User: The target is a flavin reductase from Sphingomonadales, possibly just one domain of it, and the binder is a 66-residue minibinder.

Target sequence: MAESPDLTADPADVSVGFRGAMRRLASGVAIVVARGDDAPVGMAATSITSLTMDPPAVLVCVNQSAGIHPSLSPGCPISVNILSRHQREVSAAFGGAVARERRFEVGQWAVDQHDLPMLDDAQANLACTIDSMTPFGTHSIVVARVEAVRLSESVEPLIYQDGAYL

Starting binder: RITLDDFDDFLGFEGFDISAEEFEELREIFEKGGADEVLRALRESGDEELYEDALSWLQEFEELNR

A model of the two together, with the target as the first chain:
């Protein structure tokens, strides 16, 4: 049996290796939207995942320093907008390439009766209510129950991998 | 003009995983010398992946904020 490349436990090497490992994992991109004090707030996330079907719920990890984080608490509504292949500019805007107050000018957004923007032409829109939040390290684990879903007719998601869109 | 808020949101985007210590160091560098100083620090540290990510982000910022 050939020797495998080193599996390292050195803390400094683990951190660098971990970043490299996660960069290899291709991800969809979603925009998570919440109601802020004066205006809606949003963030681009590649950490969205299906948690469970009973009840239908998603999980997203949110950096505690993110501008949206103060607006998140159990019981708050959020929308999760899974991006289409053609919506790279929306991802870039919410990932810091457009000033926060101008981000909802990128893409077409409808405002529903829950006062939350929903992105038109997204692969999917999820209307959610936060069920729980748990801090861990630099992030909070946000669990949200999915209460309504809208789907695109075609499956053409935006994919992010290794610092790039595919 | 790139603000500290924009930079924080770039650092927080999942494709740019960094430790809390690195986050604070890059944030301080940005506050003192802006994006140019961040790029210089990343190149000097030899972190080519983060350097390329930062360059790509700055290019997107320029294109989307014309």
């Amino acid at each position: 049996m050939a020797e495998s490349p080193d599996l390292t436990a050195d803390p400094a090497d683990v951190s660098v290796g971990f970043r490299g490992a996660m960069r290899r994992l291709a991800s969809g991109v979603a925009i998570v939207v919440a109601r802020g004090d004066d205006a809606p707030v949003g963030m681009a996330a590649t950490s969205i995942t299906s948690l469970t079907m009973d009840p239908p719920a998603v999980l997203v990890c949110v950096n505690q320093s993110a501008g949206i984080h103060p607006s998140l608490s159990p019981g708050c509504p959020i929308s999760v907008n899974i991006l289409s292949r053609h919506q790279r500019e929306v991802s870039a805007a919410f990932g810091g390439a457009v000033a926060r107050e101008r981000r909802f000018e990128v893409g077409q957004w409808a405002v529903d009766q829950h006062d939350l923007p929903m992105l038109d032409d997204a692969q999917a829109n999820l209307a959610c209510t936060i069920d729980s939040m748990t801090p861990f390290g630099t992030h909070s684990i946000v669990v949200a129950r999915v209460e309504a879903v809208r789907l695109s007719e075609s499956v053409e998601p935006l994919i992010y991998q290794d610092g790039a869109y595919l | 003009r790139i603000t500290l808020d924009d930079f924080d949101d770039f650092l927080g985007f999942e494709g740019f995983d960094i430790s809390a210590e690195e986050f604070e160091e890059l944030r301080e560098i940005f506050e003192k010398g802006g994006a140019d100083e961040v790029l210089r620090a990343l190149r000097e540290s030899g972190d080519e992946e983060l350097y390329e990510d930062a360059l790509s982000w700055l290019q997107e910022f320029e294109e989307l904020n014309r």

What is the site like?

Advisor: It mixes positive charge with nonpolar surface. Target R19 and R23 form one basic patch, R100 and R103 another. Nearby lie a surface made of A44, T46 and Y160, and a loop running from G95 to A99. The structures and binding effects here are all computed, and would take experiments to confirm.

Each trial is compared with the template, meaning the best design so far, which is initially the starting binder.

User: Does L64F sacrifice binding strength?

Advisor: Yes, predicted strength drops. Binder L64, in helix 4, rests against target E89 and V98. Phenylalanine keeps these and reaches A92 and A97 too, so the contacts alone don't explain the loss. A rigid ring may fit here less comfortably than an aliphatic chain.

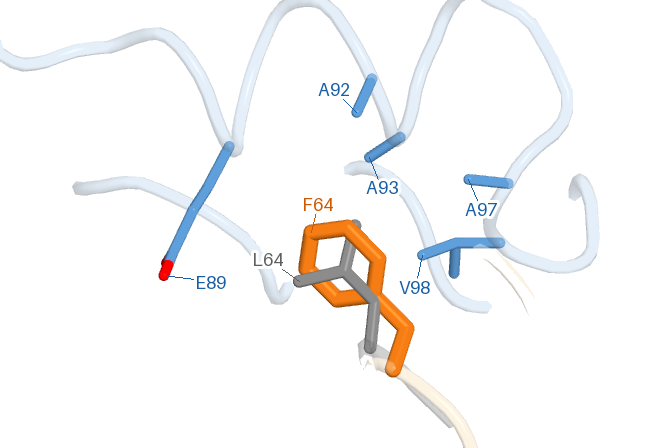
L64F beside target E89, A92, A97 and V98, with the old side chain gray, the new one orange and target residues blue. Only one of the repeated predictions is pictured each time, with dashes for its possible hydrogen bonds; some don't hold up in repeat predictions, and the text doesn't count them.

User: What is the expected affinity change for F13M+L64M?

Advisor: A decrease. In the template, binder loop residue F13 lies against target A44, T46 and Y160, while L64 meets E89 and V98. The variant cannot be placed reliably, so its contacts are unknown. Flexible methionine may be a poor replacement for the ring at 13, but this trial cannot separate the substitutions.

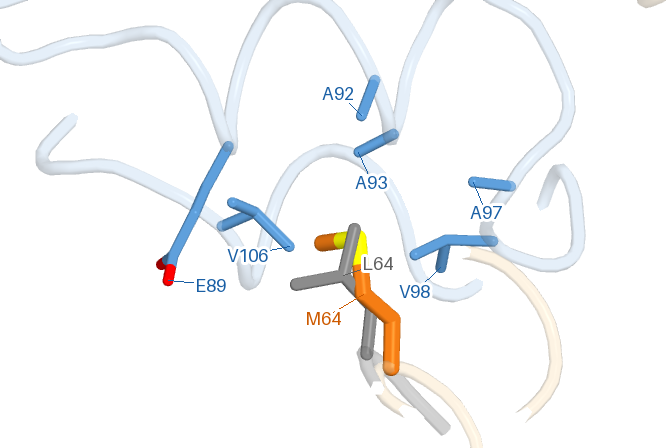
L64M with target E89, A92, A93, A97, V98 and V106.

User: If we swap in L64Y+N65Y, does the binder hold onto the target any differently?

Advisor: Yes, its predicted hold is much weaker, and no dependable pose emerges. Besides replacing the leucine, this removes binder N65, which hydrogen-bonds to target R102 and the A97 backbone. Neighbouring tyrosines may be too bulky for this end of the binder.

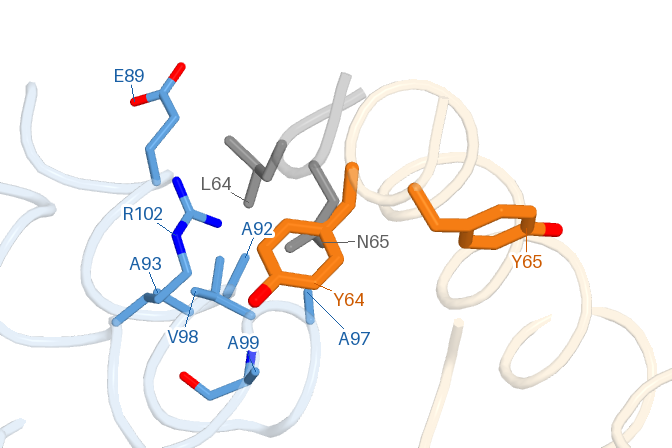
L64Y+N65Y laid onto the template's pose, near target E89, A97, V98 and R102.

User: True or false: compared with the template, D9Y changes binding very little.

Advisor: False; predicted binding deteriorates sharply. Binder D9, in helix 1, forms salt bridges with target R100 and R103. Tyrosine has no charge to offer them, which may be why the variant's placement becomes uncertain.

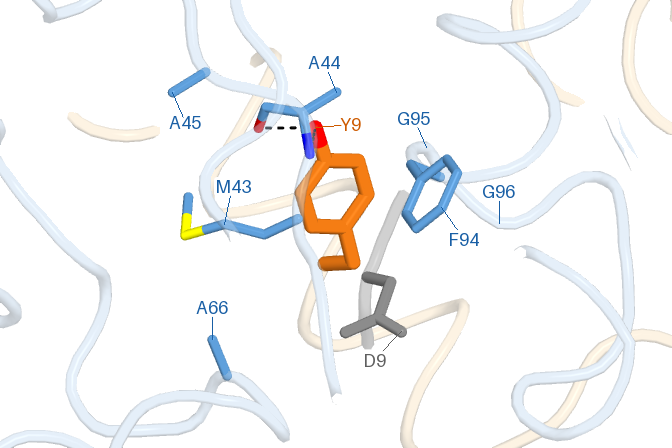
D9Y with target A44, A66, F94, G95 and G96.

User: In which direction does D17Y push binding?

Advisor: Upward, by the prediction, and this becomes the template. Binder loop residue D17 touches target R19 and shares a backbone hydrogen bond with it. Tyrosine preserves both and also reaches target M22. Covering that nonpolar side chain plausibly outweighs the loss of a salt bridge between binder D47 and target R19.

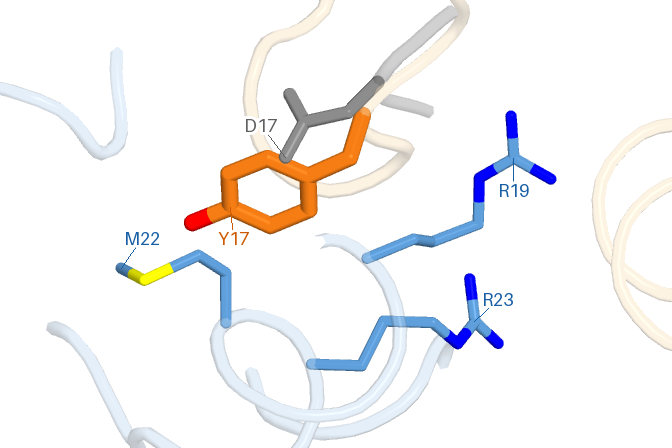
D17Y beside target R19, M22 and R23.

User: Does D9W strengthen the binder's hold?

Advisor: No, modelled binding gets far weaker. Like tyrosine, tryptophan removes the carboxylate that pairs with target R100 and R103, and again there is no trustworthy pose. A large ring seems unable to make up for that charge.

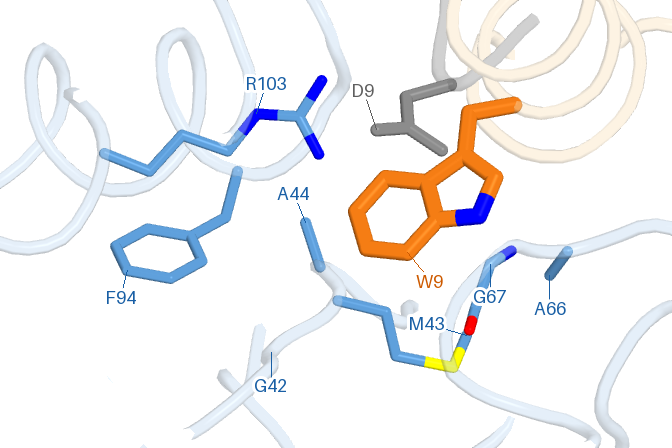
D9W with target M43, A44, A66, F94 and R103.

User: Does D53R+L64P cost binding strength?

Advisor: Yes, the predicted cost is large. Binder D53, in helix 4, forms a salt bridge with target R23; arginine puts a like charge there instead. Proline at 64, a residue that tends to disrupt helices, makes no lasting contact. The binder shifts, gaining some contacts elsewhere, but its Y17 leaves target R19 and its D5 loses the bridge to target R100. Either substitution could be responsible.

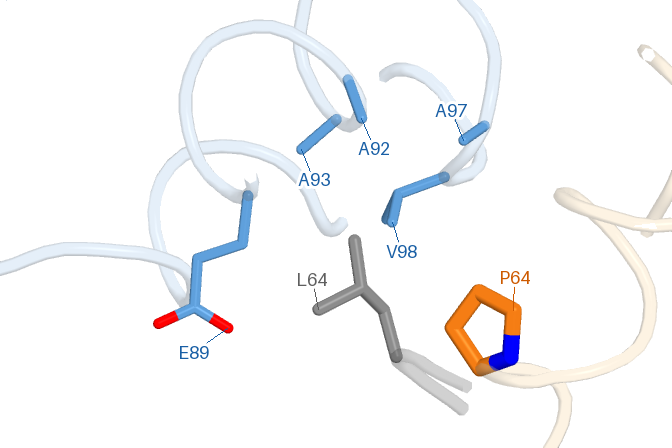
L64P with target E89, A92, A93, A97 and V98.

User: What affinity change is expected for D6M+E52R?

Advisor: A large increase, so both substitutions enter the template. Binder D6, in helix 1, touches target G96 and pairs with R103. Methionine trades those for nonpolar contact with V98 and A99. Binder position 52 goes from no consistent contact to an arginine near target R23, hardly an attractive pairing. Elsewhere, binder D47 regains its bridge to target R19, and binder F61 loosens from target A97. Methionine is the likelier source of the gain, though it is not tested alone.

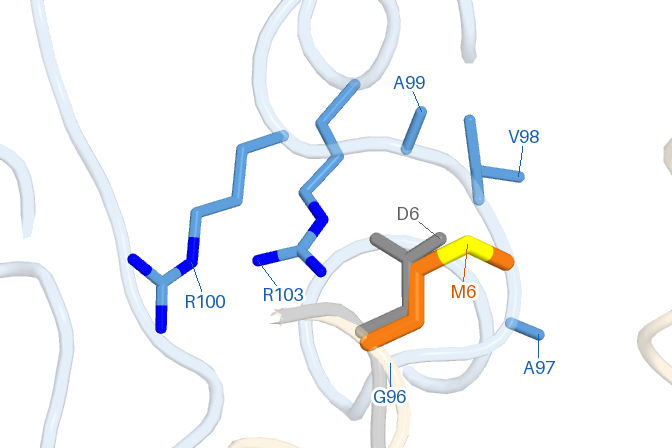
D6M beside target G96, V98, A99 and R103.

User: With F13N+N65W swapped in, does the binder hold on any differently?

Advisor: Yes, it is predicted to lose much of its hold. Asparagine at 13 gives up target A44, T46 and Y160 and only grazes G95. Tryptophan at 65 loses the hydrogen bonds to target A97 and R102 and finds no stable partner. Binder E14 gains hydrogen bonds to target T46, apparently too little compensation.

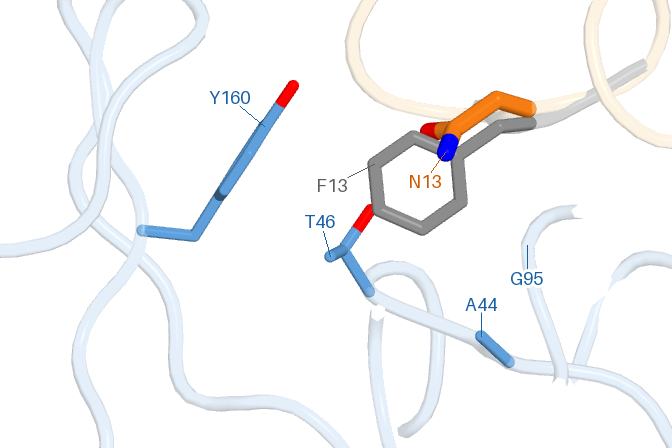
F13N with target A44, T46, G95 and Y160.

User: True or false: F13L+F23S makes little difference to binding.

Advisor: False; computed binding deteriorates. Leucine at 13 is still nonpolar, yet it meets target G95 in place of A44, T46 and Y160. Binder F23, in helix 2, only brushes target N63 and S65, and serine loses even that. Binder W57 also loses its hydrogen bond to the target G96 backbone. Position 13 may need the ring's shape, though the serine could contribute to the loss.

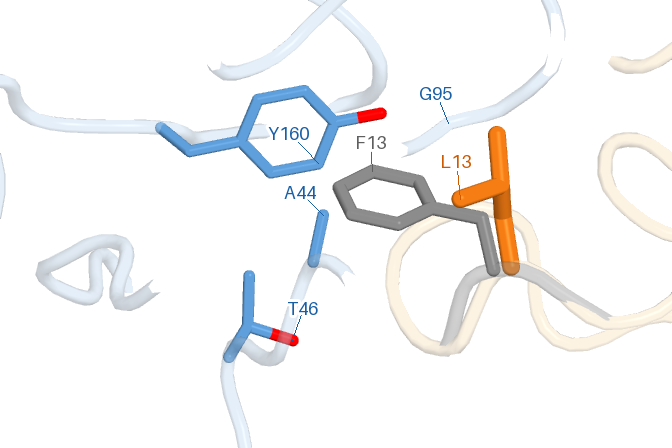
F13L with target A44, T46, G95 and Y160.

User: Which way does Y17I+L64M move binding?

Advisor: Nowhere much in the prediction, so the template stays. Isoleucine at 17 keeps tyrosine's contacts with target R19 and M22 and adds F18. Binder L64 by now touches target E89, A92, A93 and V98; methionine exchanges A92 for V106. Both substitutions appear to preserve the nonpolar coverage.

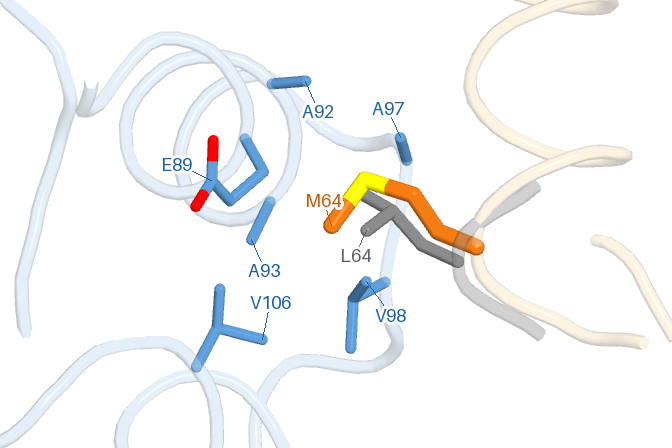
L64M beside target E89, A92, A93, V98 and V106.

User: Does D9E+F13L strengthen the hold on the target?

Advisor: No, predicted binding is much weaker. Glutamate at 9 keeps the charge and the bridge to target R103, but loses R100 and lies against G95 and G96. Leucine at 13 retains just a glancing contact with target A44. Side-chain length may matter at 9 as well as charge, although F13L clouds that reading.

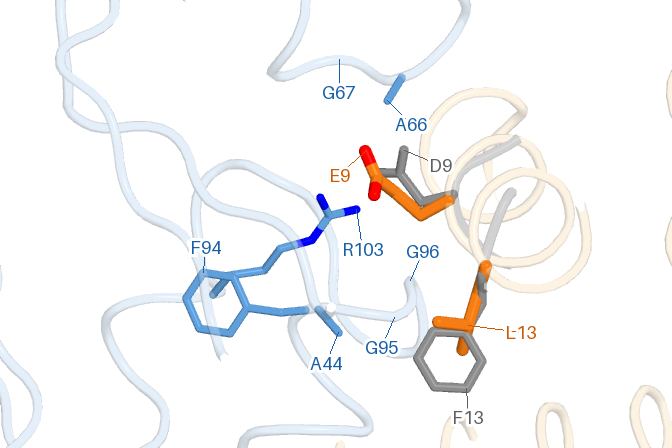
D9E+F13L with target A44, G95, G96 and R103.

User: Is binding strength sacrificed with G12P+Y17F?

Advisor: Yes, heavily, according to the prediction. Binder position 12, in helix 1, goes from skimming target N63 to skimming Y160. Phenylalanine at 17 keeps target M22 but loses R19, and binder F13 comes away from target A44, T46 and Y160. Since isoleucine is tolerated at 17, the missing hydroxyl is an unlikely cause. Proline may instead distort the backbone that positions F13.

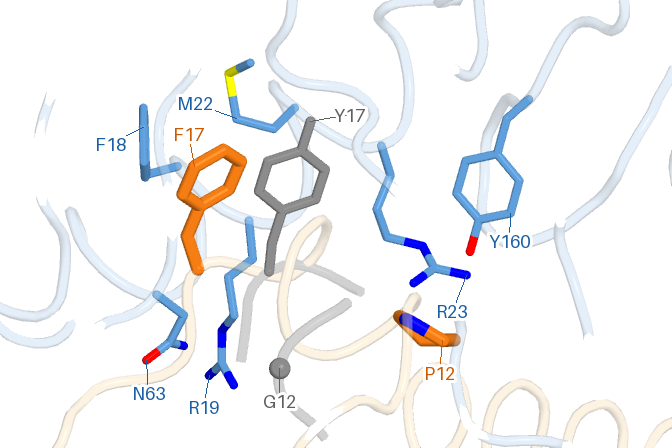
G12P+Y17F near target R19, M22, N63 and Y160.

User: What is the expected affinity change for E49A+R52A?

Advisor: None to speak of, and the template is kept. Binder E49, in helix 4, bridges to target R19 and R23 but also sits near the negative D162. Alanine there makes only slight contact with R23, while alanine at 52 removes a positive charge from beside that arginine. Lost attraction and relieved repulsion may cancel. This also hints that M6 accounts for more of the earlier gain than R52 does.

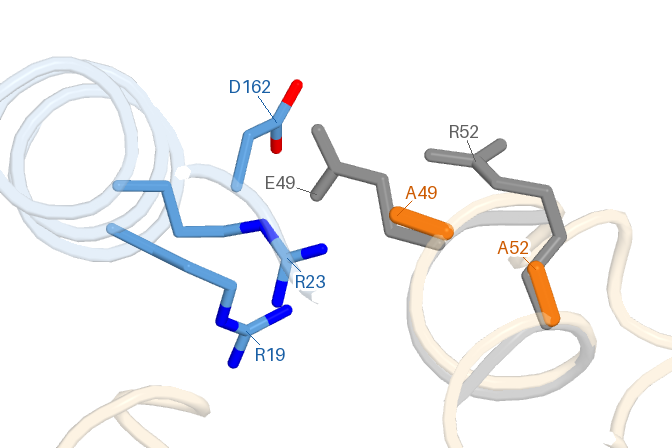
E49A+R52A with target R19, R23 and D162.

User: If we swap in A20E+F61Y, does the hold change?

Advisor: Not really; the modelled hold is about the same, so neither is carried forward. Glutamate at binder position 20, in helix 2, makes fuller contact with target T138 than alanine does. Tyrosine at 61 just brushes target A97, as phenylalanine does. Both positions seem peripheral.

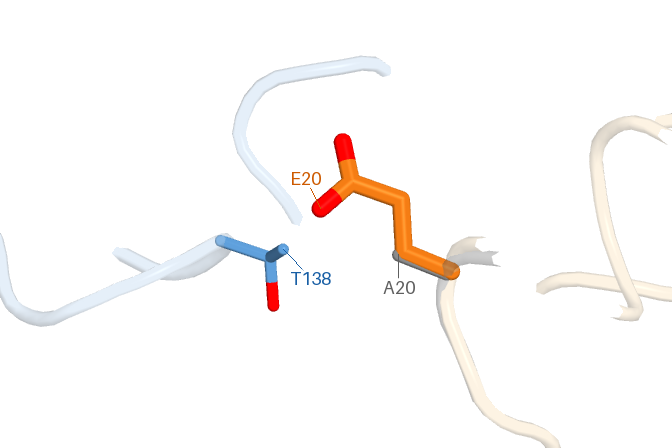
A20E beside target T138.

User: True or false: L64M alone changes binding very little.

Advisor: True in the prediction, and the template keeps leucine. Methionine again holds target E89, A93 and V98 and trades A92 for V106. This suggests that Y17I is roughly neutral too, and that F13M causes the loss in F13M+L64M, although that trial uses an earlier template.

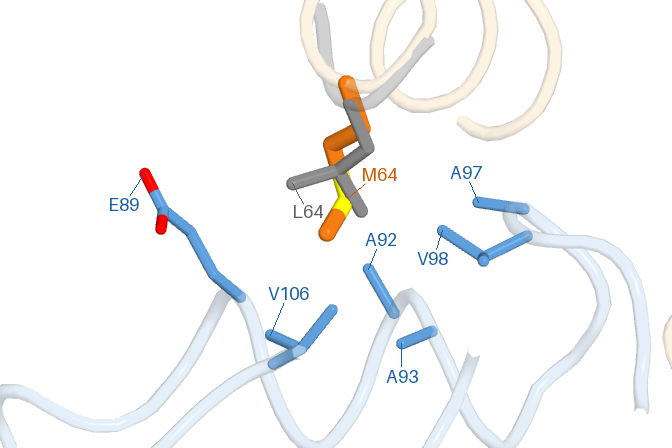
L64M with target E89, A92, A93, V98 and V106.

User: In which direction does D9N push binding?

Advisor: Downward, as computed. Asparagine is close to aspartate in size but neutral. It loses the salt bridges to target R100 and R103 and settles against G96. Binder D5 picks up a bridge to R103, which may soften the loss. This is the cleanest sign that the charge at 9 matters.

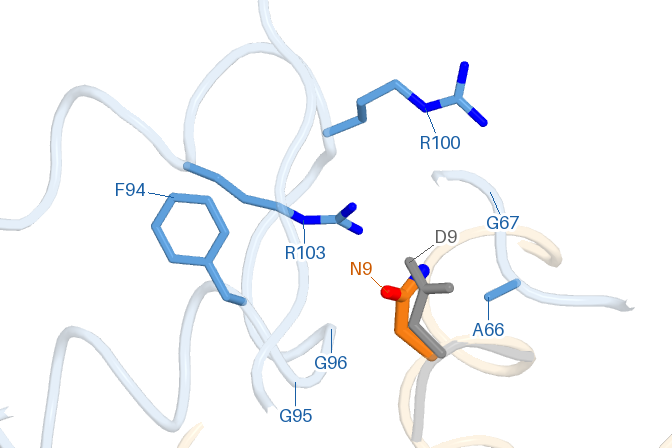
D9N near target G96, R100 and R103.

User: Does E49Y+W57F strengthen the binder's hold?

Advisor: Yes, predicted binding is stronger, and this becomes the template. Tyrosine at 49 gives up the salt bridges to target R19 and R23, but lies against both arginines and G20, with no negative charge beside D162. An aromatic face suits an arginine's long, flat-ended side chain. Phenylalanine at 57 keeps tryptophan's contact with target G96 and A97 without its hydrogen bond, and binder N65 loses its bond to target R102. The tyrosine offers the readier explanation, but neither substitution is isolated.

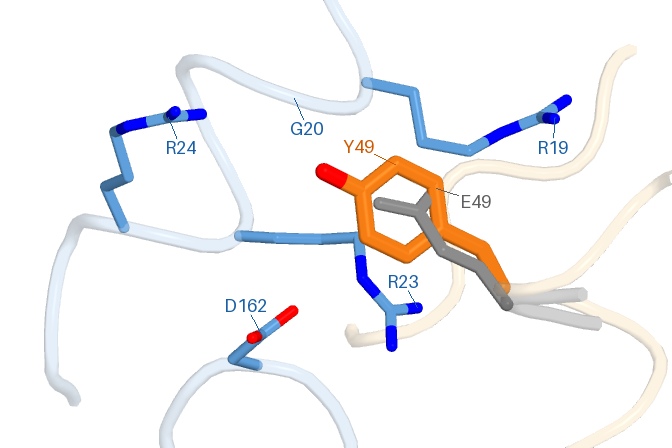
E49Y beside target R19, G20, R23 and D162.

User: Which design comes out best overall?

Advisor: That last one, D6M+D17Y+E49Y+E52R+W57F relative to the start. It is predicted to bind far better than the starting binder, and its interface is modelled with confidence.

Final binder: RITLDMFDDFLGFEGFYISAEEFEELREIFEKGGADEVLRALRESGDEYLYRDALSFLQEFEELNR

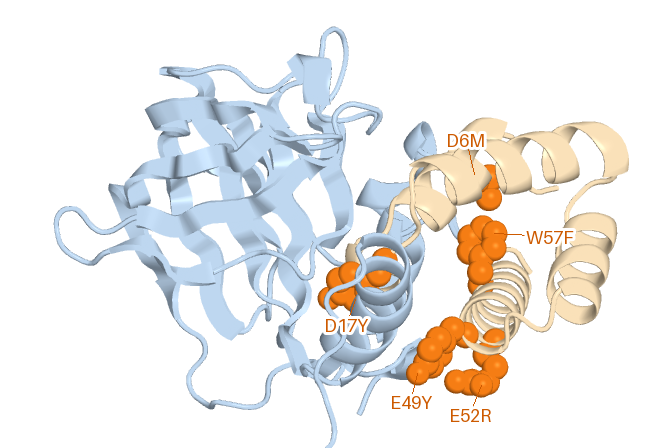
The whole final complex, with the target pale blue, the binder pale orange and side chains that differ from the start as orange spheres.

User: So what does this target want from a binder?

Advisor: The predictions favor charge in particular places, with nonpolar coverage around it. The clearest requirement is aspartate at binder position 9, facing target R100 and R103. Phenylalanine at 13, over target A44, T46 and Y160, also looks central: every variant replacing it fares worse, though always alongside another substitution. Binder D5, E22 and D53 retain salt bridges to target R100, R19 and R23 respectively, but are not tested individually.

An acid is not always the best partner for this site's arginines. The predictions favor tyrosine or isoleucine at binder position 17, against target R19 and M22. With less certainty, they favor methionine at 6 against target V98 and A99, and tyrosine at 49 against target R19 and R23, together with phenylalanine at 57. Position 64 suits leucine or methionine, and N65 keeps its hydrogen bond to the target A97 backbone.

They argue against neutral residues at binder position 9 and aromatic rings at 64. On evidence from paired substitutions only, they also discourage proline at 12 or 64, bulky rings at 65, and a positive charge at 53.